# Mutating a nanobody against a bacterial hydrolase

The target is a bacterial hydrolase, or possibly one domain of it: MPCPVCGYHTFEVLGAWDTCSVCGWNSDPVQETMPDDPTGGNGISLNEARGNYEMLGAISEAKLSEVDPNGTKKYPRSEQFRT

The starting nanobody, numbered sequentially rather than by an antibody scheme: EVQLVESGGGLVQTGGSLRLSCTASGSISSLNGMGWYRQVPGTQYELVAGITDYGSTYYEDSVKGRFTISRDNAKNTLYLQMNSLKPEDTGMYYCAGGDPRLSRSSWGQGTQVTVSS

The two are predicted to dock like this:
Amino acid sequence: MPCPVCGYHTFEVLGAWDTCSVCGWNSDPVQETMPDDPTGGNGISLNEARGNYEMLGAISEAKLSEVDPNGTKKYPRSEQFRT
Amino acid sequence: EVQLVESGGGLVQTGGSLRLSCTASGSISSLNGMGWYRQVPGTQYELVAGITDYGSTYYEDSVKGRFTISRDNAKNTLYLQMNSLKPEDTGMYYCAGGDPRLSRSSWGQGTQVTVSS
């Protein structure tokens, strides 16, 4: 299942509160249905996390040291996140 | 790592009710959220309902108004009240919860729900 932030297929099931090893997003089904809502365990909204991933390669600076630096080589990525 | 055990499944007629319980081996208040998933063998898991550590809830459209997720932190237990059951609700129901310190959520072994017509 593609991560809603980075598009890499790091999840077996969406909305189960697993953490994406590529970008650090915790799959929160409430935030994923309300993409501008910062309320939840991620501390930022889905759309904010998407913007941060584009700039930083993770959902936040704090997550940069926690993500797998080779994660983009381990998982396929959905086409809609390419380019 | 928290261990989760589901109970309360069974055979019920269409229009009936069941209450599922998920008991944790440790505190559920430290989890980012918990949820109920269902699967018919040979299909993908379907998120049925979820509840966050802030108390916000998610329901799949097909169960809205019929199912209610709740939790009791003092008992370390997650519940799913299922009313107005339909044959399409038949499946194995799993409890899952996410610890923010771990990359993988914890899952129970499942409890079978069968709704006869």

None of these binders has been made or assayed, so all structures and binding effects are predictions.

## CDR2 and the CDR3 loop

The first variant, G50→S, is predicted to bind more tightly than the starting design. Glycine at this CDR2 position lies at the edge of target W17, while serine just reaches target P29. Such faint contacts do not explain the gain. The mutation is carried forward.

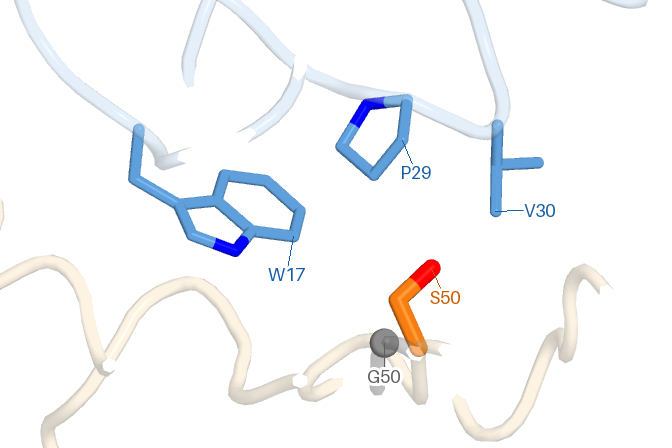
G50→S near target W17, P29 and V30, with the old side chain in gray, the new one in orange and target residues in blue. The close-ups each come from a single predicted structure, whose polar contacts are dashed; the discussion ignores those that don't recur across predictions.

With Y58→I + P100→S, predicted affinity rises, and both mutations join the best design so far. In CDR2, tyrosine touches only target T33, whereas the branched, nonpolar isoleucine covers target P29, V30 and T33. In CDR3, proline has no lasting contact, but serine meets target N26 and makes hydrogen bonds involving backbone atoms with target G41 and K63. Binder S50 also gains a hydrogen bond to target W17. Either mutation could be responsible.

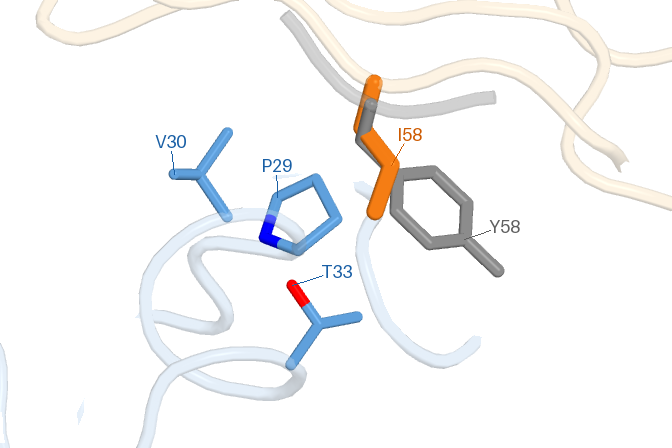
Y58→I beside target P29, V30 and T33.

Y54→T + S103→N is predicted to be very harmful and is discarded. The CDR2 tyrosine lies against target T39 and G40 and hydrogen-bonds to the T39 backbone, which threonine seems too short to reach. In CDR3, asparagine loses serine's backbone pairing with target T19. Binder N32, S50 and T52 also lose contacts with target W17, so the damage is spread widely.

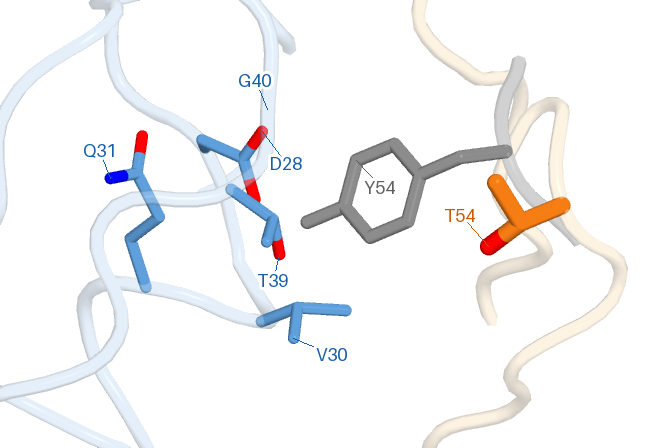
Y54→T with target D28, V30, Q31, T39 and G40.

## CDR3 and the target strand around W17

S105→N sends computed binding sharply down. This CDR3 serine rests against target W17 and hydrogen-bonds to target D18 and the A16 backbone. Asparagine keeps the A16 bond, but leaves W17 and touches D18 without bonding to it. Polarity alone appears insufficient here, perhaps because the longer amide cannot sit where a small hydroxyl does.

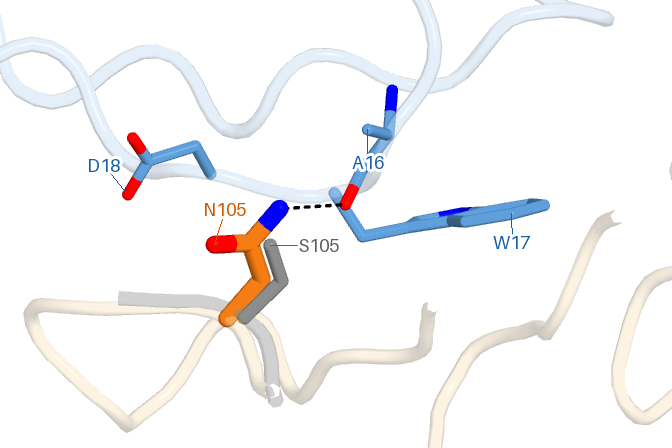
S105→N beside target A16, W17 and D18.

The CDR3 variant L102→I + S103→G is predicted to bind more weakly than the best design so far. Glycine preserves the backbone pairing with target T19, but isoleucine loses leucine's backbone hydrogen bond to that residue. Branching close to the main chain, or glycine's added flexibility, may unsettle the loop, since binder S100 and S105 also lose hydrogen bonds.

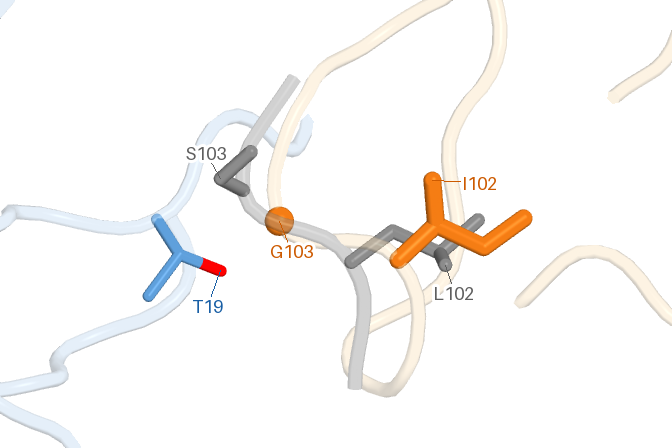
L102→I + S103→G next to target T19.

For G35→L + I51→V, predicted affinity falls. Both original residues only graze target W17. Leucine in CDR1 now presses against target A16 and W17, while valine in CDR2 makes no lasting contact. In the binder framework, Y37 moves its hydrogen bond from the backbone of target G15 to that of L14, and binder L47 leaves target P29. The added bulk may create contacts at the expense of better ones nearby.

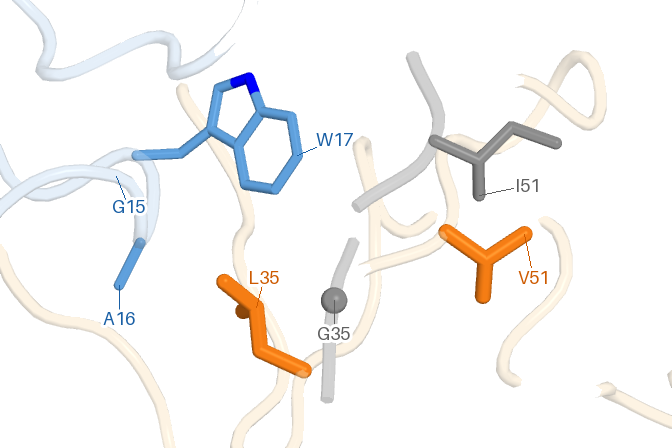
G35→L + I51→V with target G15, A16 and W17.

S105→V is predicted to bind far more weakly. Valine has no hydroxyl, and serine's hydrogen bonds to target A16 and D18 disappear. The nanobody takes up a different pose, with valine against target G15 and P29, which suggests that the serine helps fix the orientation of the whole binder.

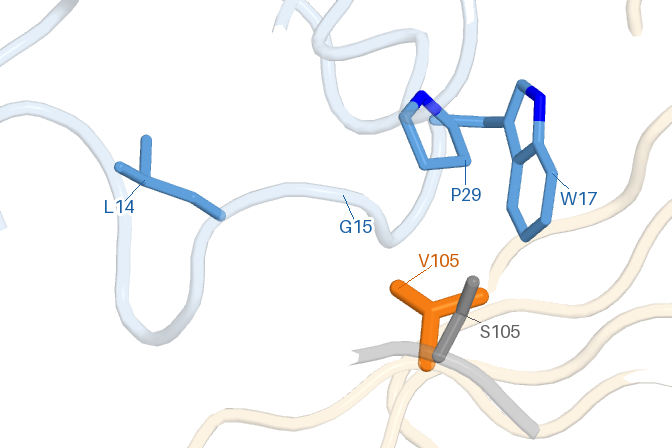
S105→V near target L14, G15, W17 and P29, with the old binder laid onto the new pose.

## The target helix and the neighbouring strand

Computed binding goes down with I58→P. Of the helical patch formed by target P29, V30 and T33, proline retains only P29. Binder Y54 gains hydrogen bonds to target W17 and D28, but binder S50 loses its bond to W17 and binder T52 leaves target V30. Proline probably covers too little surface and may also distort CDR2.

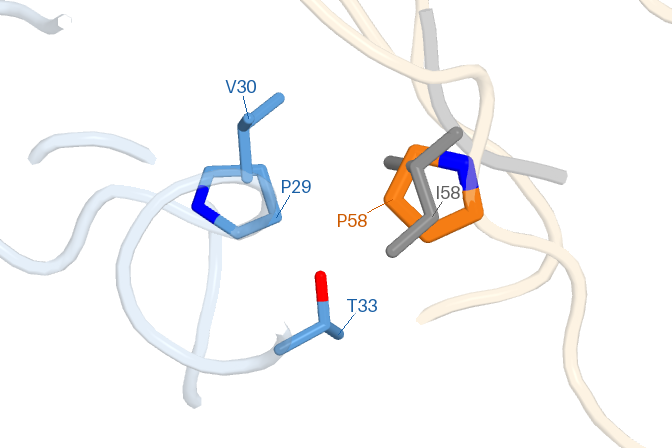
I58→P beside target P29, V30 and T33.

R104→L + S105→Y, in CDR3, is predicted to be very harmful. Arginine has only a glancing contact with target D18, whereas serine hydrogen-bonds to target A16 and D18. The variant cannot be placed reliably on the target, so its contacts are unknown. A large ring at the serine's site is a plausible cause, though the loss of arginine may contribute.

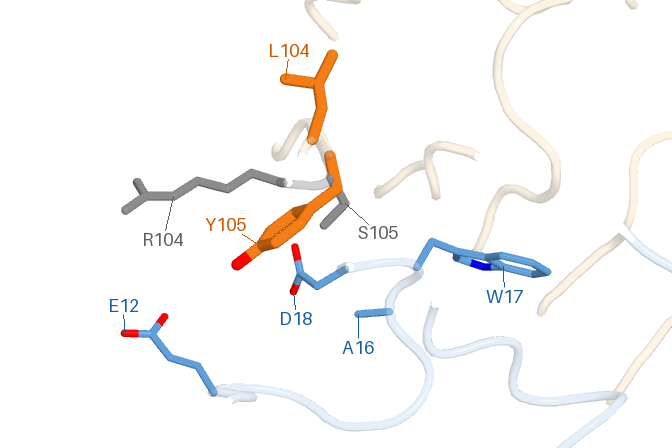
R104→L + S105→Y laid onto the earlier design's pose, near target E12, A16, W17 and D18.

With G33→P + L102→R, predicted affinity falls steeply. Before the change, the CDR1 glycine skims target W17 and the CDR3 leucine makes a backbone hydrogen bond with target T19. Afterwards, no trustworthy binding arrangement emerges. Proline may forbid a backbone shape that glycine allows, or the charged arginine may disturb CDR3.

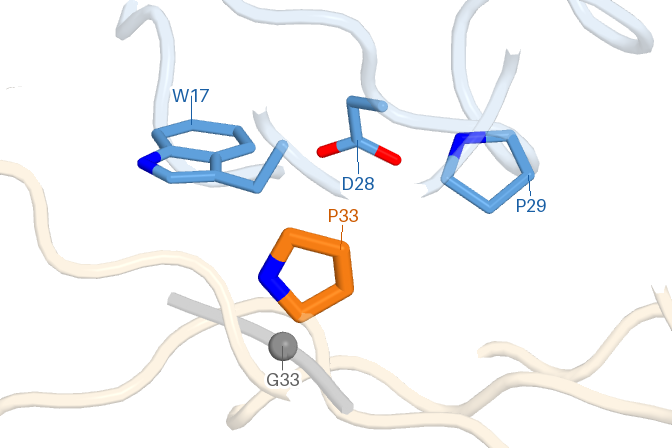
G33→P near target W17, D28 and P29.

## CDR3 along target T19, and the loops facing W17

S100→E + S103→T is predicted to be helpful, and this variant becomes the best design so far. Glutamate keeps the contact with target N26 and the backbone hydrogen bond with target K63, but gives up the bond to target G41. Threonine preserves the backbone pairing with target T19. New hydrogen bonds link binder N32 to target N26 and binder D99 to target T19. Threonine's preference for extended strands may steady the loop, and glutamate may suit the nearby lysine, although no salt bridge is seen.

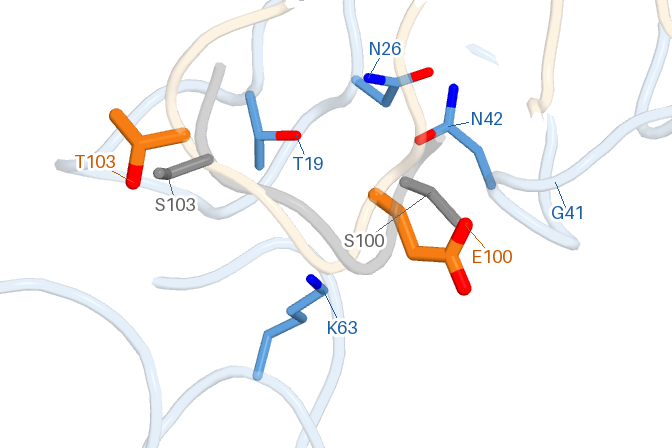
S100→E + S103→T with target T19, N26, G41, N42 and K63.

The CDR2 variant I51→R + I58→D is predicted to bind much more weakly. Binder I51 is marginal to target W17, while I58 covers target P29, V30 and T33. With both replaced, the complex is too uncertain to interpret. Burying aspartate against a largely nonpolar patch would be costly, and arginine could disrupt the nanobody's own packing.

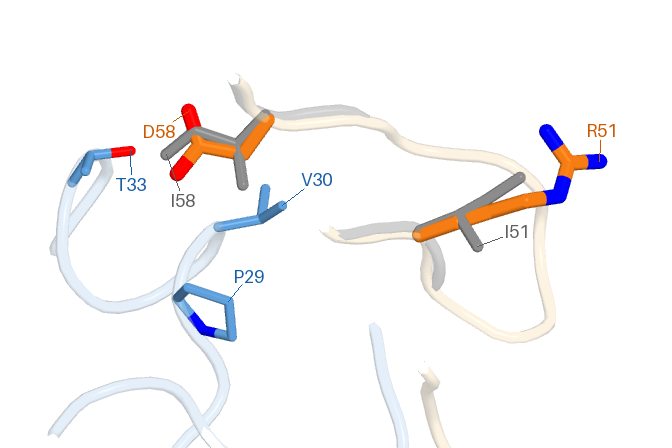
I51→R + I58→D laid onto the earlier design's pose, beside target P29, V30 and T33.

G33→Y + G35→W takes computed binding far down. Both CDR1 glycines sit just within reach of target W17, and the variant finds no dependable position on the target. The likely reading is that these glycines leave room for the target's tryptophan, room that two aromatic side chains would fill.

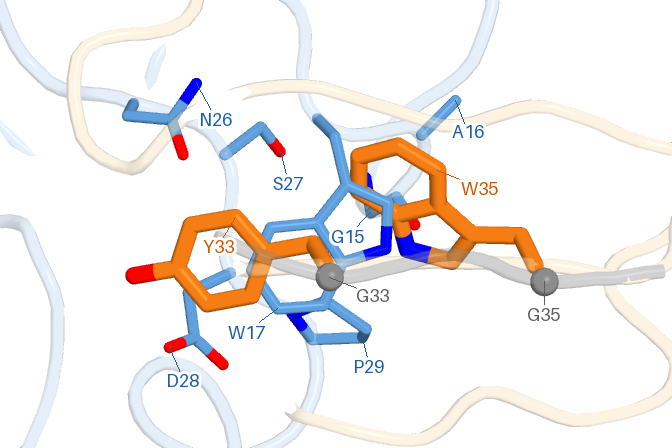
G33→Y + G35→W laid onto the earlier design's pose, among target residues including A16, W17, N26 and D28.

S50→G + T103→G is predicted to be harmful. Removing the CDR2 hydroxyl removes its hydrogen bond to target W17, and binder N32 loses its contacts with target W17 and N26. Glycine at 103 still pairs with the backbone of target T19. The result agrees with the earlier benefit of S50, but a more flexible CDR3 could share the blame.

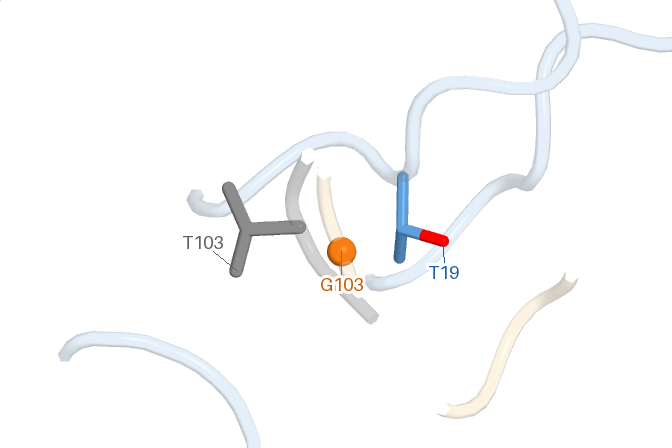
T103→G next to target T19.

Predicted affinity falls a long way with S105→P. Proline touches target D18, but serine's hydrogen bonds to target A16 and D18 are gone, as is the bond between binder L102 and target T19. With neither a hydroxyl nor a backbone NH to donate, proline seems poorly equipped for this site.

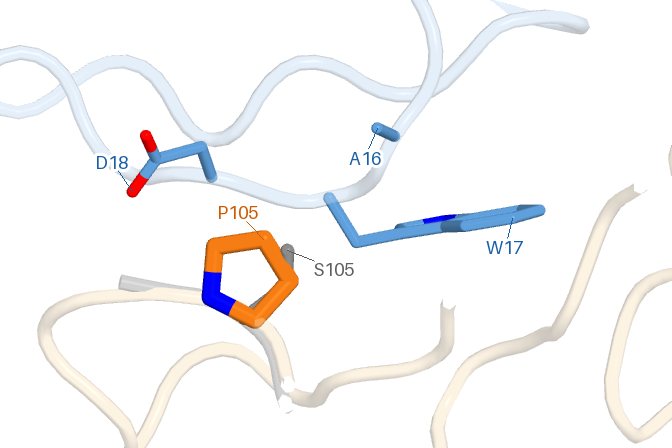
S105→P beside target A16, W17 and D18.

I58→M + T103→H is predicted to bind far more weakly than the best design so far. Methionine reaches target P29 and T33 but misses V30, while histidine keeps the backbone pairing with target T19. Binder N32 and S50 lose their hydrogen bonds to target N26 and W17, respectively. Shape may matter at 58 as much as hydrophobicity, although the bulkier histidine could also be the cause.

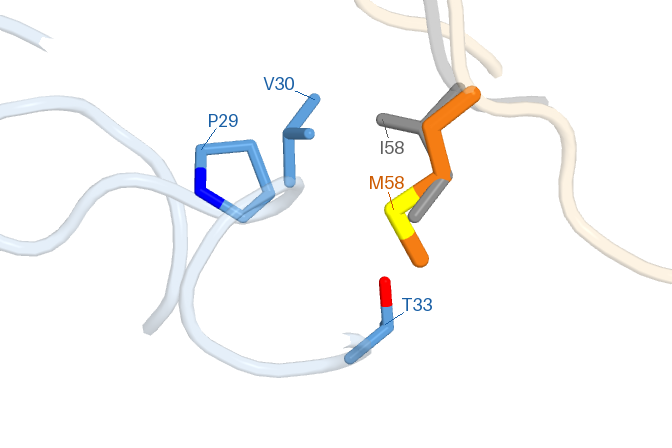
I58→M beside target P29, V30 and T33.

With I51→W + S105→V, computed binding goes down. Tryptophan, like isoleucine, only brushes target W17, and valine keeps none of serine's contacts with target A16, W17 and D18. The pose shifts, and binder N32 and S50 again lose their hydrogen bonds. Valine is the natural suspect, given its predicted harm alone in an earlier design.

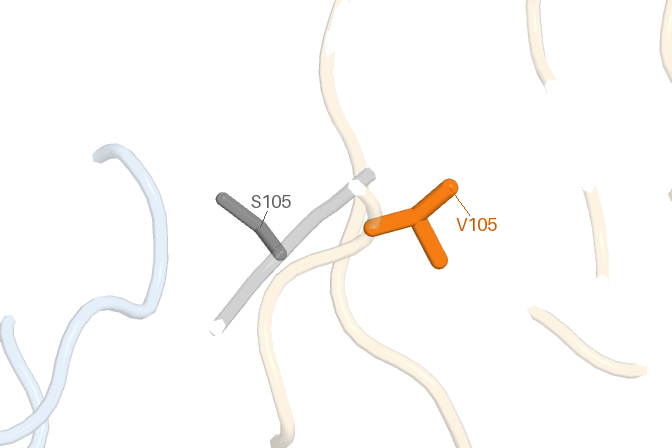
S105→V, with the old binder laid onto the new pose and no target residue close enough to draw.

## The whole interface

The best design overall carries G50→S + Y58→I + P100→E + S103→T. Its interface is modelled with confidence, and it is predicted to bind far more tightly than the starting nanobody.

Its sequence: EVQLVESGGGLVQTGGSLRLSCTASGSISSLNGMGWYRQVPGTQYELVASITDYGSTIYEDSVKGRFTISRDNAKNTLYLQMNSLKPEDTGMYYCAGGDERLTRSSWGQGTQVTVSS

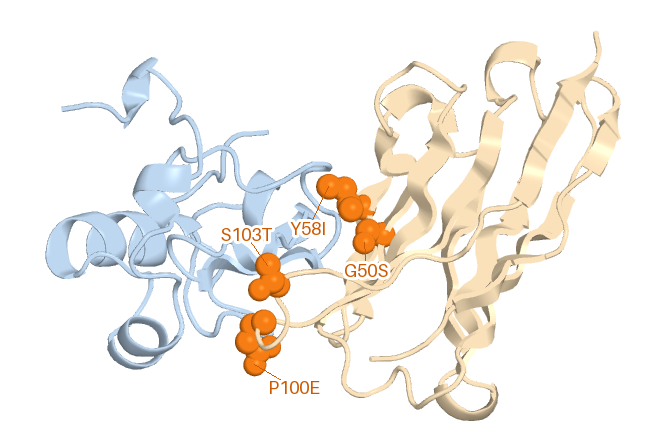
The final complex, with the target in pale blue, the binder in pale orange and side chains that differ from the start as orange spheres.

The predictions favor a binder that surrounds target W17 with small residues: a hydrogen-bonding serine at 50, asparagine at 32, and glycines at 33 and 35. They especially favor serine at binder position 105, bonded to target A16 and D18, since every variant replacing it has lower predicted affinity.

On the target helix, they favor branched, nonpolar isoleucine at binder position 58, flanked by T52 and S56, with a tyrosine at 54 long enough to reach target T39 and G40. In CDR3, D99, L102 and T103 hold target T19 through backbone hydrogen bonds, and binder E100 and T103 are favored as a pair. The framework aromatics Y37, Y45 and W107 cover target V13, though no variant tests them.

The predictions argue against replacing binder S105, putting proline at 58 or crowding 33 and 35. Charge at 51 and 58, a short side chain at 54 and glycine at 103 also look unfavorable, but these warnings, like the one on crowding, rest on paired mutations.